Nanobody variants against an Actinophytocola hemerythrin-like protein

The target was the hemerythrin-like domain-containing protein from Actinophytocola.

Target sequence: MNDRLTAFGNQLIESHIRLRELLARLRDGTYTGVDLATHCLTFCAVLTAHHSAEDDEGFPVLAQHFPELRAVLTELKHDHRQVAEVLDRLKDVPTMDVVTAERELDTLAALLETHLVYEEKKLVAALNQLAPTHEEARALANAVTLSQP

Starting nanobody, numbered sequentially along the chain: EVQLVESGGGVVQPGGSLRLSCAASGFTFSDYNMYWYRQAAGIERELIAAIFYDGMTAYVDSVKGRFTISRDNSENTMYLQMNSLRAEDTGLYYCARREPRRNRGRYPFGRTDSWGQGTLVTVSS

Predicted complex (target, then binder):
């Protein structure tokens, strides 16, 4: 009952809060050595899955219902490609020195925050107004919820 | 000793352009991500653009398409080209370097520990 009453835009905001919290823990000195690498790779997988679900499932639904958002969605996909470049470098985090890892995490944090703020500003209202079909609702749910770490 | 010196601010009409510079010294400039912030009267400093050590860039929504950040590693200088200026762009513009290890904040941009003195941009209507 509770999750069915939460609009998709609000679910996206909740997922983004979770992403911000996870990234903050990677960057605040809590993890070192193997623990940093393990949590970093887990975060990278969660973020990759989130952006893939947006690109492949959620954004097509939005583009169909809101043609005026198509330019915004193109910009957001570009942001996803920039994020993916950093995530690809972070695949090597188990063998990175700590200074390099911190620099990549700083890069990721700046890219992600500008991206998340823009996405929320442009998409949340549309997601909350949407009246999707059953199939579209499944695609949107995949895009606005995070995989379990 | 880290030093960041902004320049290029001035008075401009709406729709006009300015180019800001940030001269850096005291560190290996090419190894660091660099940032522009602005502060309007009565408002906290806000990030507006970032340029990363690898050349990627990021912009906040309010400046996308109007501002272009760039760097010249051979001159240890970062730039901000500001086009189509609006009255709401008025403020003090700072360049910044992020302190990676000591940044414990929850925000992606965290706290920075190296700032310039700022350069004033006034867009008069």
């Amino acid at each position: 009952m509770n999750d069915r009453l939460t609009a998709f835009g609000n679910q996206l905001i909740e997922s983004h809060i979770r992403l911000r919290e996870l990234l903050a823990r990677l960057r605040d000195g809590t993890y070192t050595g193997v623990d940093l690498a393990t949590h970093c790779l887990t975060f990278c997988a969660v973020l990759t899955a989130h952006h893939s679900a947006e690109d492949d499932e959620g954004f097509p639904v939005l583009a169909q219902h809101f043609p005026e958002l198509r330019a915004v969605l193109t910009e957001l996909k570009h942001d996803h490609r920039q994020v993916a470049e950093v995530l690809d470098r972070l695949k090597d985090v188990p063998t990175m020195d700590v200074v390099t890892a911190e620099r990549e995490l700083d890069t990721l944090a700046a890219l992600l925050e500008t991206h998340l703020v823009y996405e929320e500003k442009k998409l949340v209202a549309a997601l909350n107004q949407l009246a999707p079909t059953h199939e579209e609702a499944r695609a949107l749910a995949n895009a606005v919820t995070l995989s379990q770490p | 000793e880290v030093q960041l010196v902004e320049s290029g601010g001035g008075v401009v009409q709406p729709g006009g352009s300015l180019r800001l510079s940030c001269a850096a010294s005291g560190f290996t400039f090419s190894d660091y991500n660099m940032y522009w912030y602005r502060q309007a009267a009565g408002i906290e400093r806000e990030l507006i653009a970032a340029i990363f050590y690898d050349g990627m860039t990021a912009y906040v929504d309010s400046v996308k398409g109007r501002f272009t950040i760039s760097r010249d590693n051979s001159e240890n200088t970062m730039y901000l080209q500001m086009n189509s200026l609006r009255a709401e762009d008025t403020g003090l513009y700072y360049c910044a370097r992020r302190e990676p290890r000591r940044n414990r904040g929850r925000y992606p941009f965290g706290r920075t520990d190296s700032w310039g003195q700022g350069t004033l941009v006034t867009v008069s209507s």

All structures and binding outcomes described here were computed, and none was measured.

The first candidate carried Y35N, and as long as it did, it was predicted to fall far short of its parent, the starting design. The binder's Tyr35, in CDR1, had only grazed target Asp106 and Ala110, yet asparagine left no reliable binding pose. Such light contacts did not explain the loss; the ring may have supported the neighbouring loops.

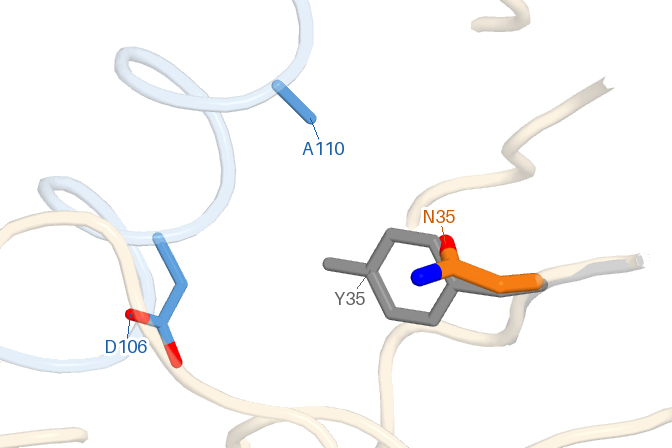
Y35N on the parent's pose, with the old side chain gray, the new one orange and target Asp106 and Ala110 blue. These views use one predicted model apiece and draw its polar contacts as dashes; the text follows the consensus of the predictions, so the two can differ.

Under D54P, in CDR2, the predicted interface became much weaker than the parent's. The binder's Asp54 had formed a salt bridge with target Arg89, whereas proline made no lasting contact. New contacts from binder Met56 to target Glu85 and binder Asp61 to target Lys122 did not compensate, suggesting that the charge pair or the loop's shape mattered more.

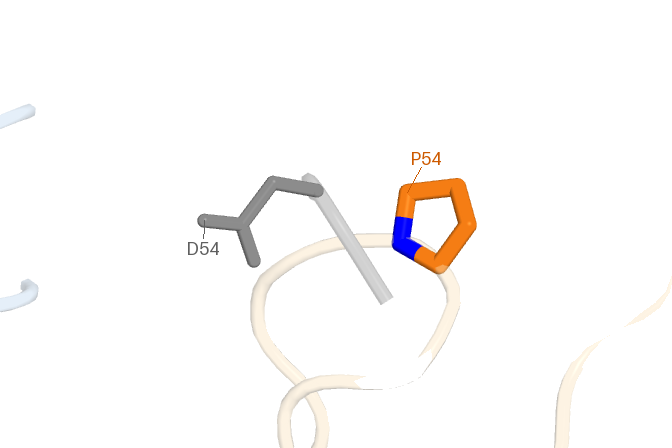
D54P, with the parent overlaid on the candidate's pose.

If Y53I was made, binding was expected to be far poorer. In the parent, CDR2 residue Tyr53 lay against target Arg103 and Glu104 and hydrogen-bonded to the latter. Isoleucine offered neither a flat ring nor a hydroxyl, and the candidate could not be placed with confidence.

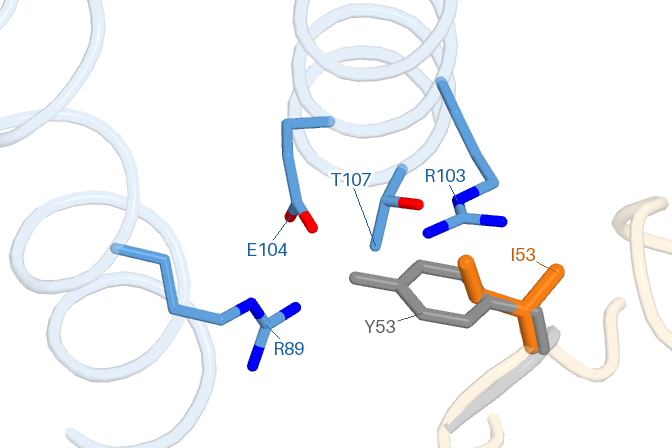
Y53I on the parent's pose, with target Arg89, Arg103, Glu104 and Thr107.

With Y53H, the binder was modelled as binding far less avidly, and its position was uncertain. Histidine kept an aromatic ring capable of hydrogen bonding, but was probably too short to reproduce tyrosine's fit against target Arg103 and Glu104.

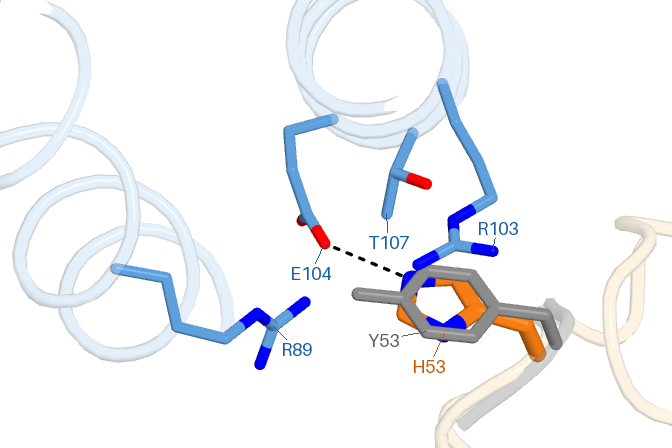
Y53H beside target Arg89, Arg103, Glu104 and Thr107.

The thing to know about M56L was that it greatly weakened the predicted interaction. The binder's Met56, in CDR2, had rested against target Gln82, and with leucine no dependable pose emerged. Both residues being hydrophobic, the likely difference was shape, with a slender, flexible chain fitting where a branched one did not.

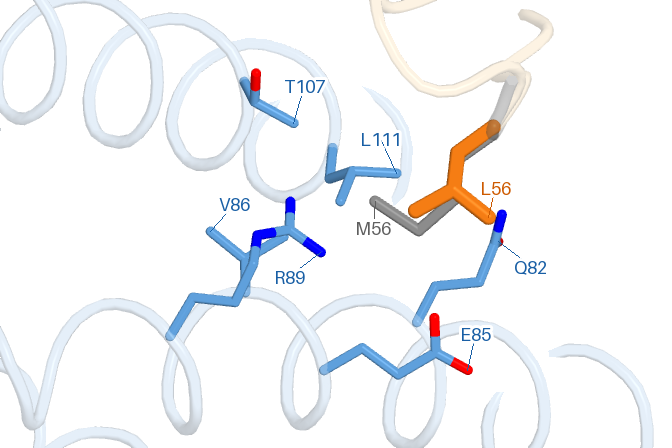
M56L on the parent's pose, with target Gln82, Glu85, Val86, Arg89, Thr107 and Leu111.

D54Y yielded a binder predicted to grip the target far less firmly than the parent. The mutation put a bulky neutral ring in place of the carboxylate paired with target Arg89, and no convincing complex formed. That both proline and tyrosine fared badly pointed to a need for the negative charge.

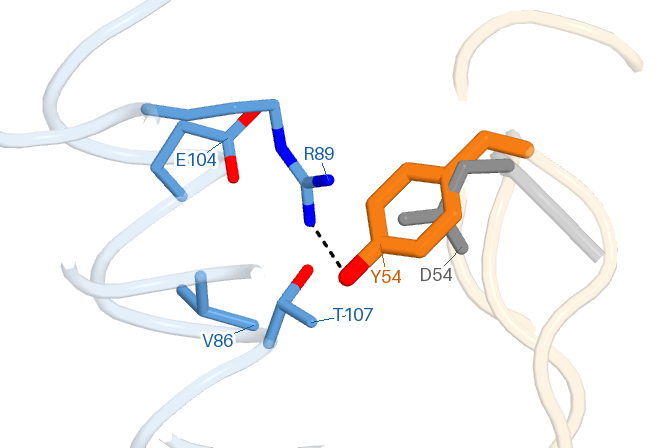
D54Y beside target Val86, Arg89, Glu104 and Thr107.

As long as Y35V was included, the binder was expected to underperform the parent by a wide margin. Valine, like asparagine, left the pose unresolved. With both a polar and a hydrophobic replacement failing near target Asp106 and Ala110, tyrosine's size or aromatic shape seemed to be what counted.

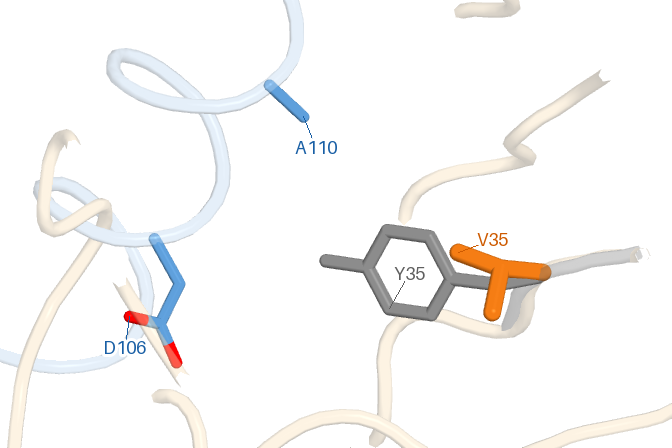
Y35V on the parent's pose, with target Asp106 and Ala110.

Under G105R, in CDR3, the computed interface became weaker. The binder's Gly105 had just brushed target Ala24, and arginine found no stable partner. The loop may have needed glycine's small size or backbone freedom.

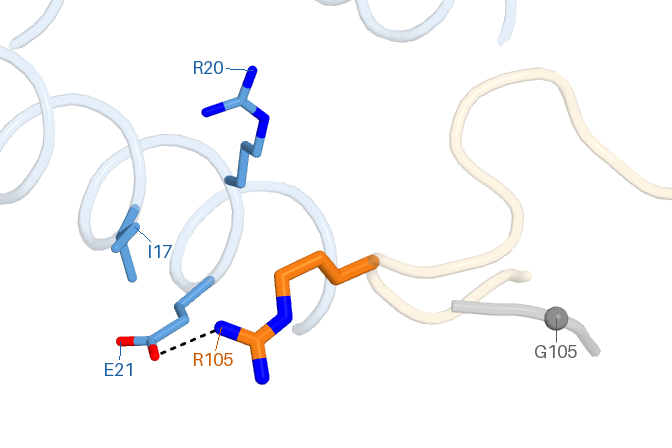
G105R near target Ile17, Arg20 and Glu21, with the parent overlaid on the candidate's pose.

If Y53D was made, predicted binding was far poorer, with no trustworthy pose. Aspartate removed the ring lying against target Arg103 and Glu104, and may also have repelled the glutamate. All three replacements lacked tyrosine's long, hydroxyl-tipped ring, the simplest shared explanation.

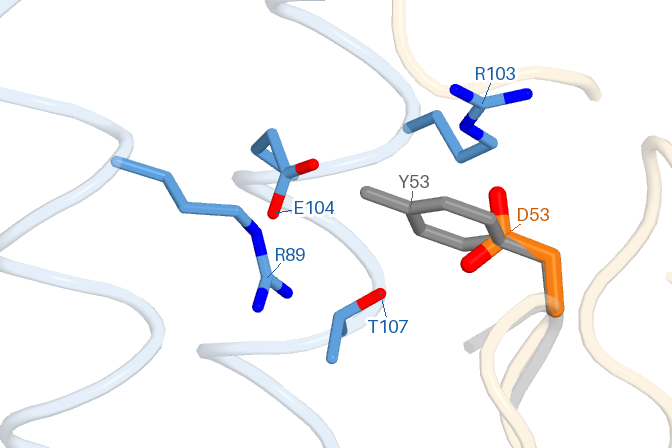
Y53D on the parent's pose, with target Arg89, Arg103, Glu104 and Thr107.

With P108V, the binder was expected to bind much less avidly. Its Pro108, in CDR3, had sat against target Ala109 and Glu113, while valine merely skimmed target Arg27. Binder Tyr35 settled against target Ala110, but this apparently could not offset the loss of proline's packing and backbone constraint.

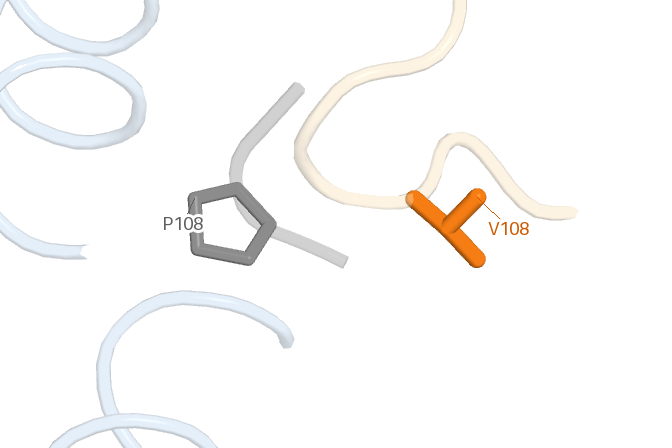
P108V, with the parent overlaid on the candidate's pose.

The thing to know about F52L was that it strengthened the predicted interaction. In CDR2, Phe52 had touched target Thr107, Ala110 and Leu111; leucine kept Thr107 and Leu111, while binder Tyr35 took up Ala110. Binder Asp31 gained a salt bridge to target Arg103, binder Leu47 met target Glu113, and binder Arg98 no longer sat near the like charge of target Arg27. The smaller hydrophobic residue perhaps let the surfaces seat better. This candidate became the parent.

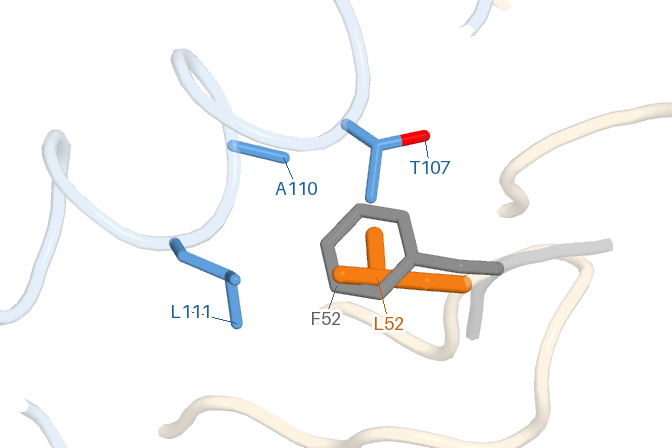
F52L beside target Thr107, Ala110 and Leu111.

T112V yielded a binder modelled to grip more firmly than the F52L parent. Neither threonine nor valine at this CDR3 position kept contact with the target, so direct contacts did not explain the gain, though an effect on loop conformation was possible. The mutation was carried forward with F52L.

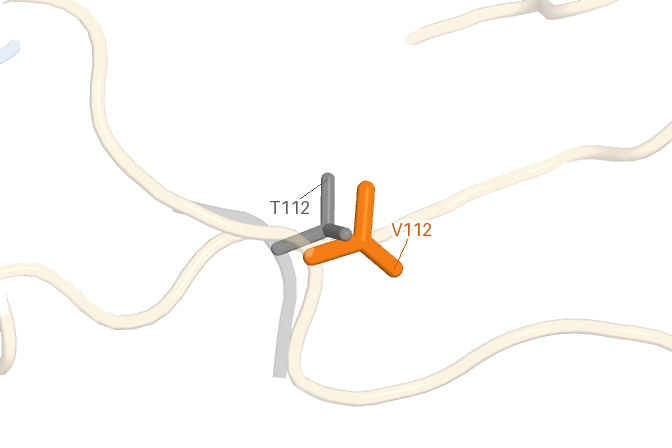
T112V in the binder, with no target residue near enough to draw.

As long as M56D was present, the binder was predicted to trail far behind the parent. By now its Met56 lay against target Gln82, Glu85, Val86 and Leu111. Aspartate gave no credible pose, plausibly because a short acid suited neither the hydrophobic pair nor Glu85. Like leucine, it lacked methionine's reach.

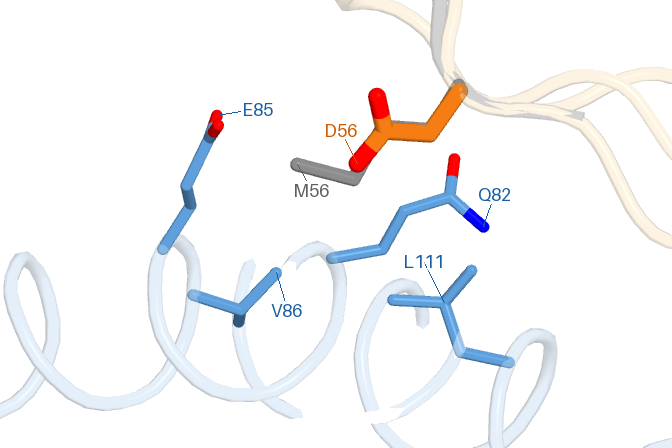
M56D on the parent's pose, with target Gln82, Glu85, Val86 and Leu111.

Under P108R, the modelled interface became much weaker. In this parent, Pro108 touched target Leu23 and Ala24, and its backbone hydrogen-bonded to target Arg27. Arginine held no consistent contact, and binder Phe109 lost target Leu112, although binder Pro100 reached target Arg103. Together with the valine result, this suggested that proline's rigid ring organised the loop.

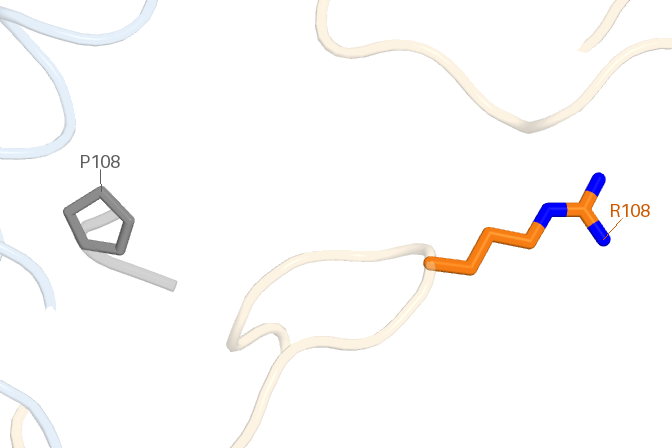
P108R, with the parent overlaid on the candidate's pose.

If R98P was made, in CDR3, binding was expected to be better. The parent's Arg98 had formed a salt bridge with target Glu113; proline had no lasting contact, and the pose shifted. Binder Arg104 gained a salt bridge to target Asp106 and a backbone hydrogen bond to target Arg27, while also nearing that residue's positive charge. Binder Leu47 left target Glu113, and binder Pro108 left target Ala24 and Arg27. Proline probably helped indirectly by reshaping the loop, and it was kept in the new parent.

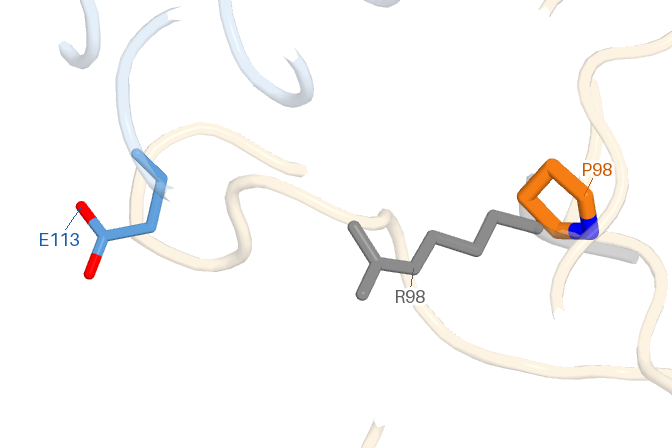
R98P beside target Glu113.

With R101L, the binder was predicted to bind about as before. Its Arg101, in CDR3, had lain against target Val99 and paired with target Glu102. Leucine kept neither contact, but binder Gly105 gained a backbone-to-backbone hydrogen bond with target Arg27, which may have balanced the loss. The mutation was not carried forward.

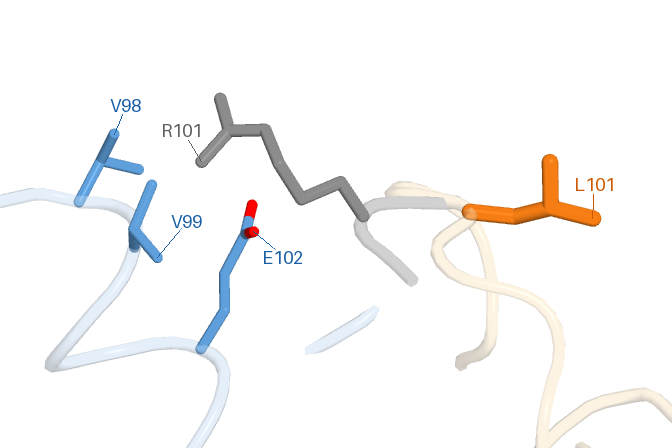
R101L beside target Val98, Val99 and Glu102.

The best design overall combined F52L, R98P and T112V. It was predicted to bind far better than the start, with a confidently modelled interface.

Final sequence: EVQLVESGGGVVQPGGSLRLSCAASGFTFSDYNMYWYRQAAGIERELIAAILYDGMTAYVDSVKGRFTISRDNSENTMYLQMNSLRAEDTGLYYCARPEPRRNRGRYPFGRVDSWGQGTLVTVSS

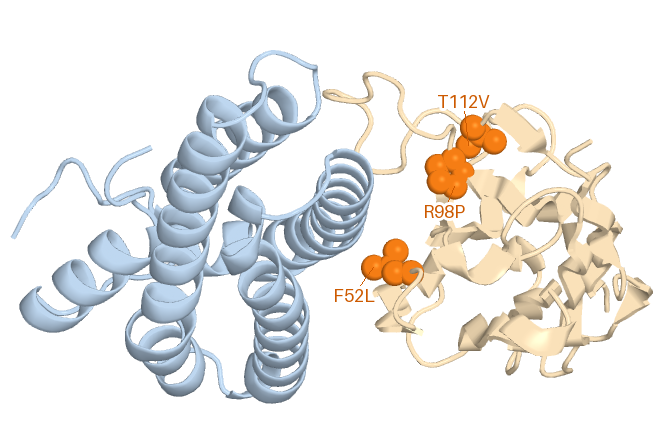
The final complex, with the target pale blue, the binder pale orange and the side chains changed by F52L, R98P and T112V as orange spheres.

The predictions favored a binder anchored on the target's helices through CDR2. That meant leucine over phenylalanine at binder position 52 against target Thr107 and Leu111, tyrosine at 53 against target Arg103 and Glu104, aspartate at 54 opposite target Arg89, and a long, flexible methionine at 56 across target Gln82, Glu85, Val86 and Leu111. In CDR1 they favored the large ring of Tyr35 beside target Ala110. The final model also paired binder Asp31 with target Arg103, binder Asp61 with target Lys121 and Lys122, and binder Arg104 with target Asp106, though those positions were never varied.

In CDR3, the predictions appeared to favor loop shape over individual salt bridges, preferring proline at 98 and 108, glycine at 105 and valine at 112, while position 101 accepted arginine or leucine. The changes they argued against were shrinking the binder's Tyr35 or Tyr53, removing the charge of Asp54, putting a shorter branched or acidic residue in place of Met56, and giving up Gly105 or Pro108.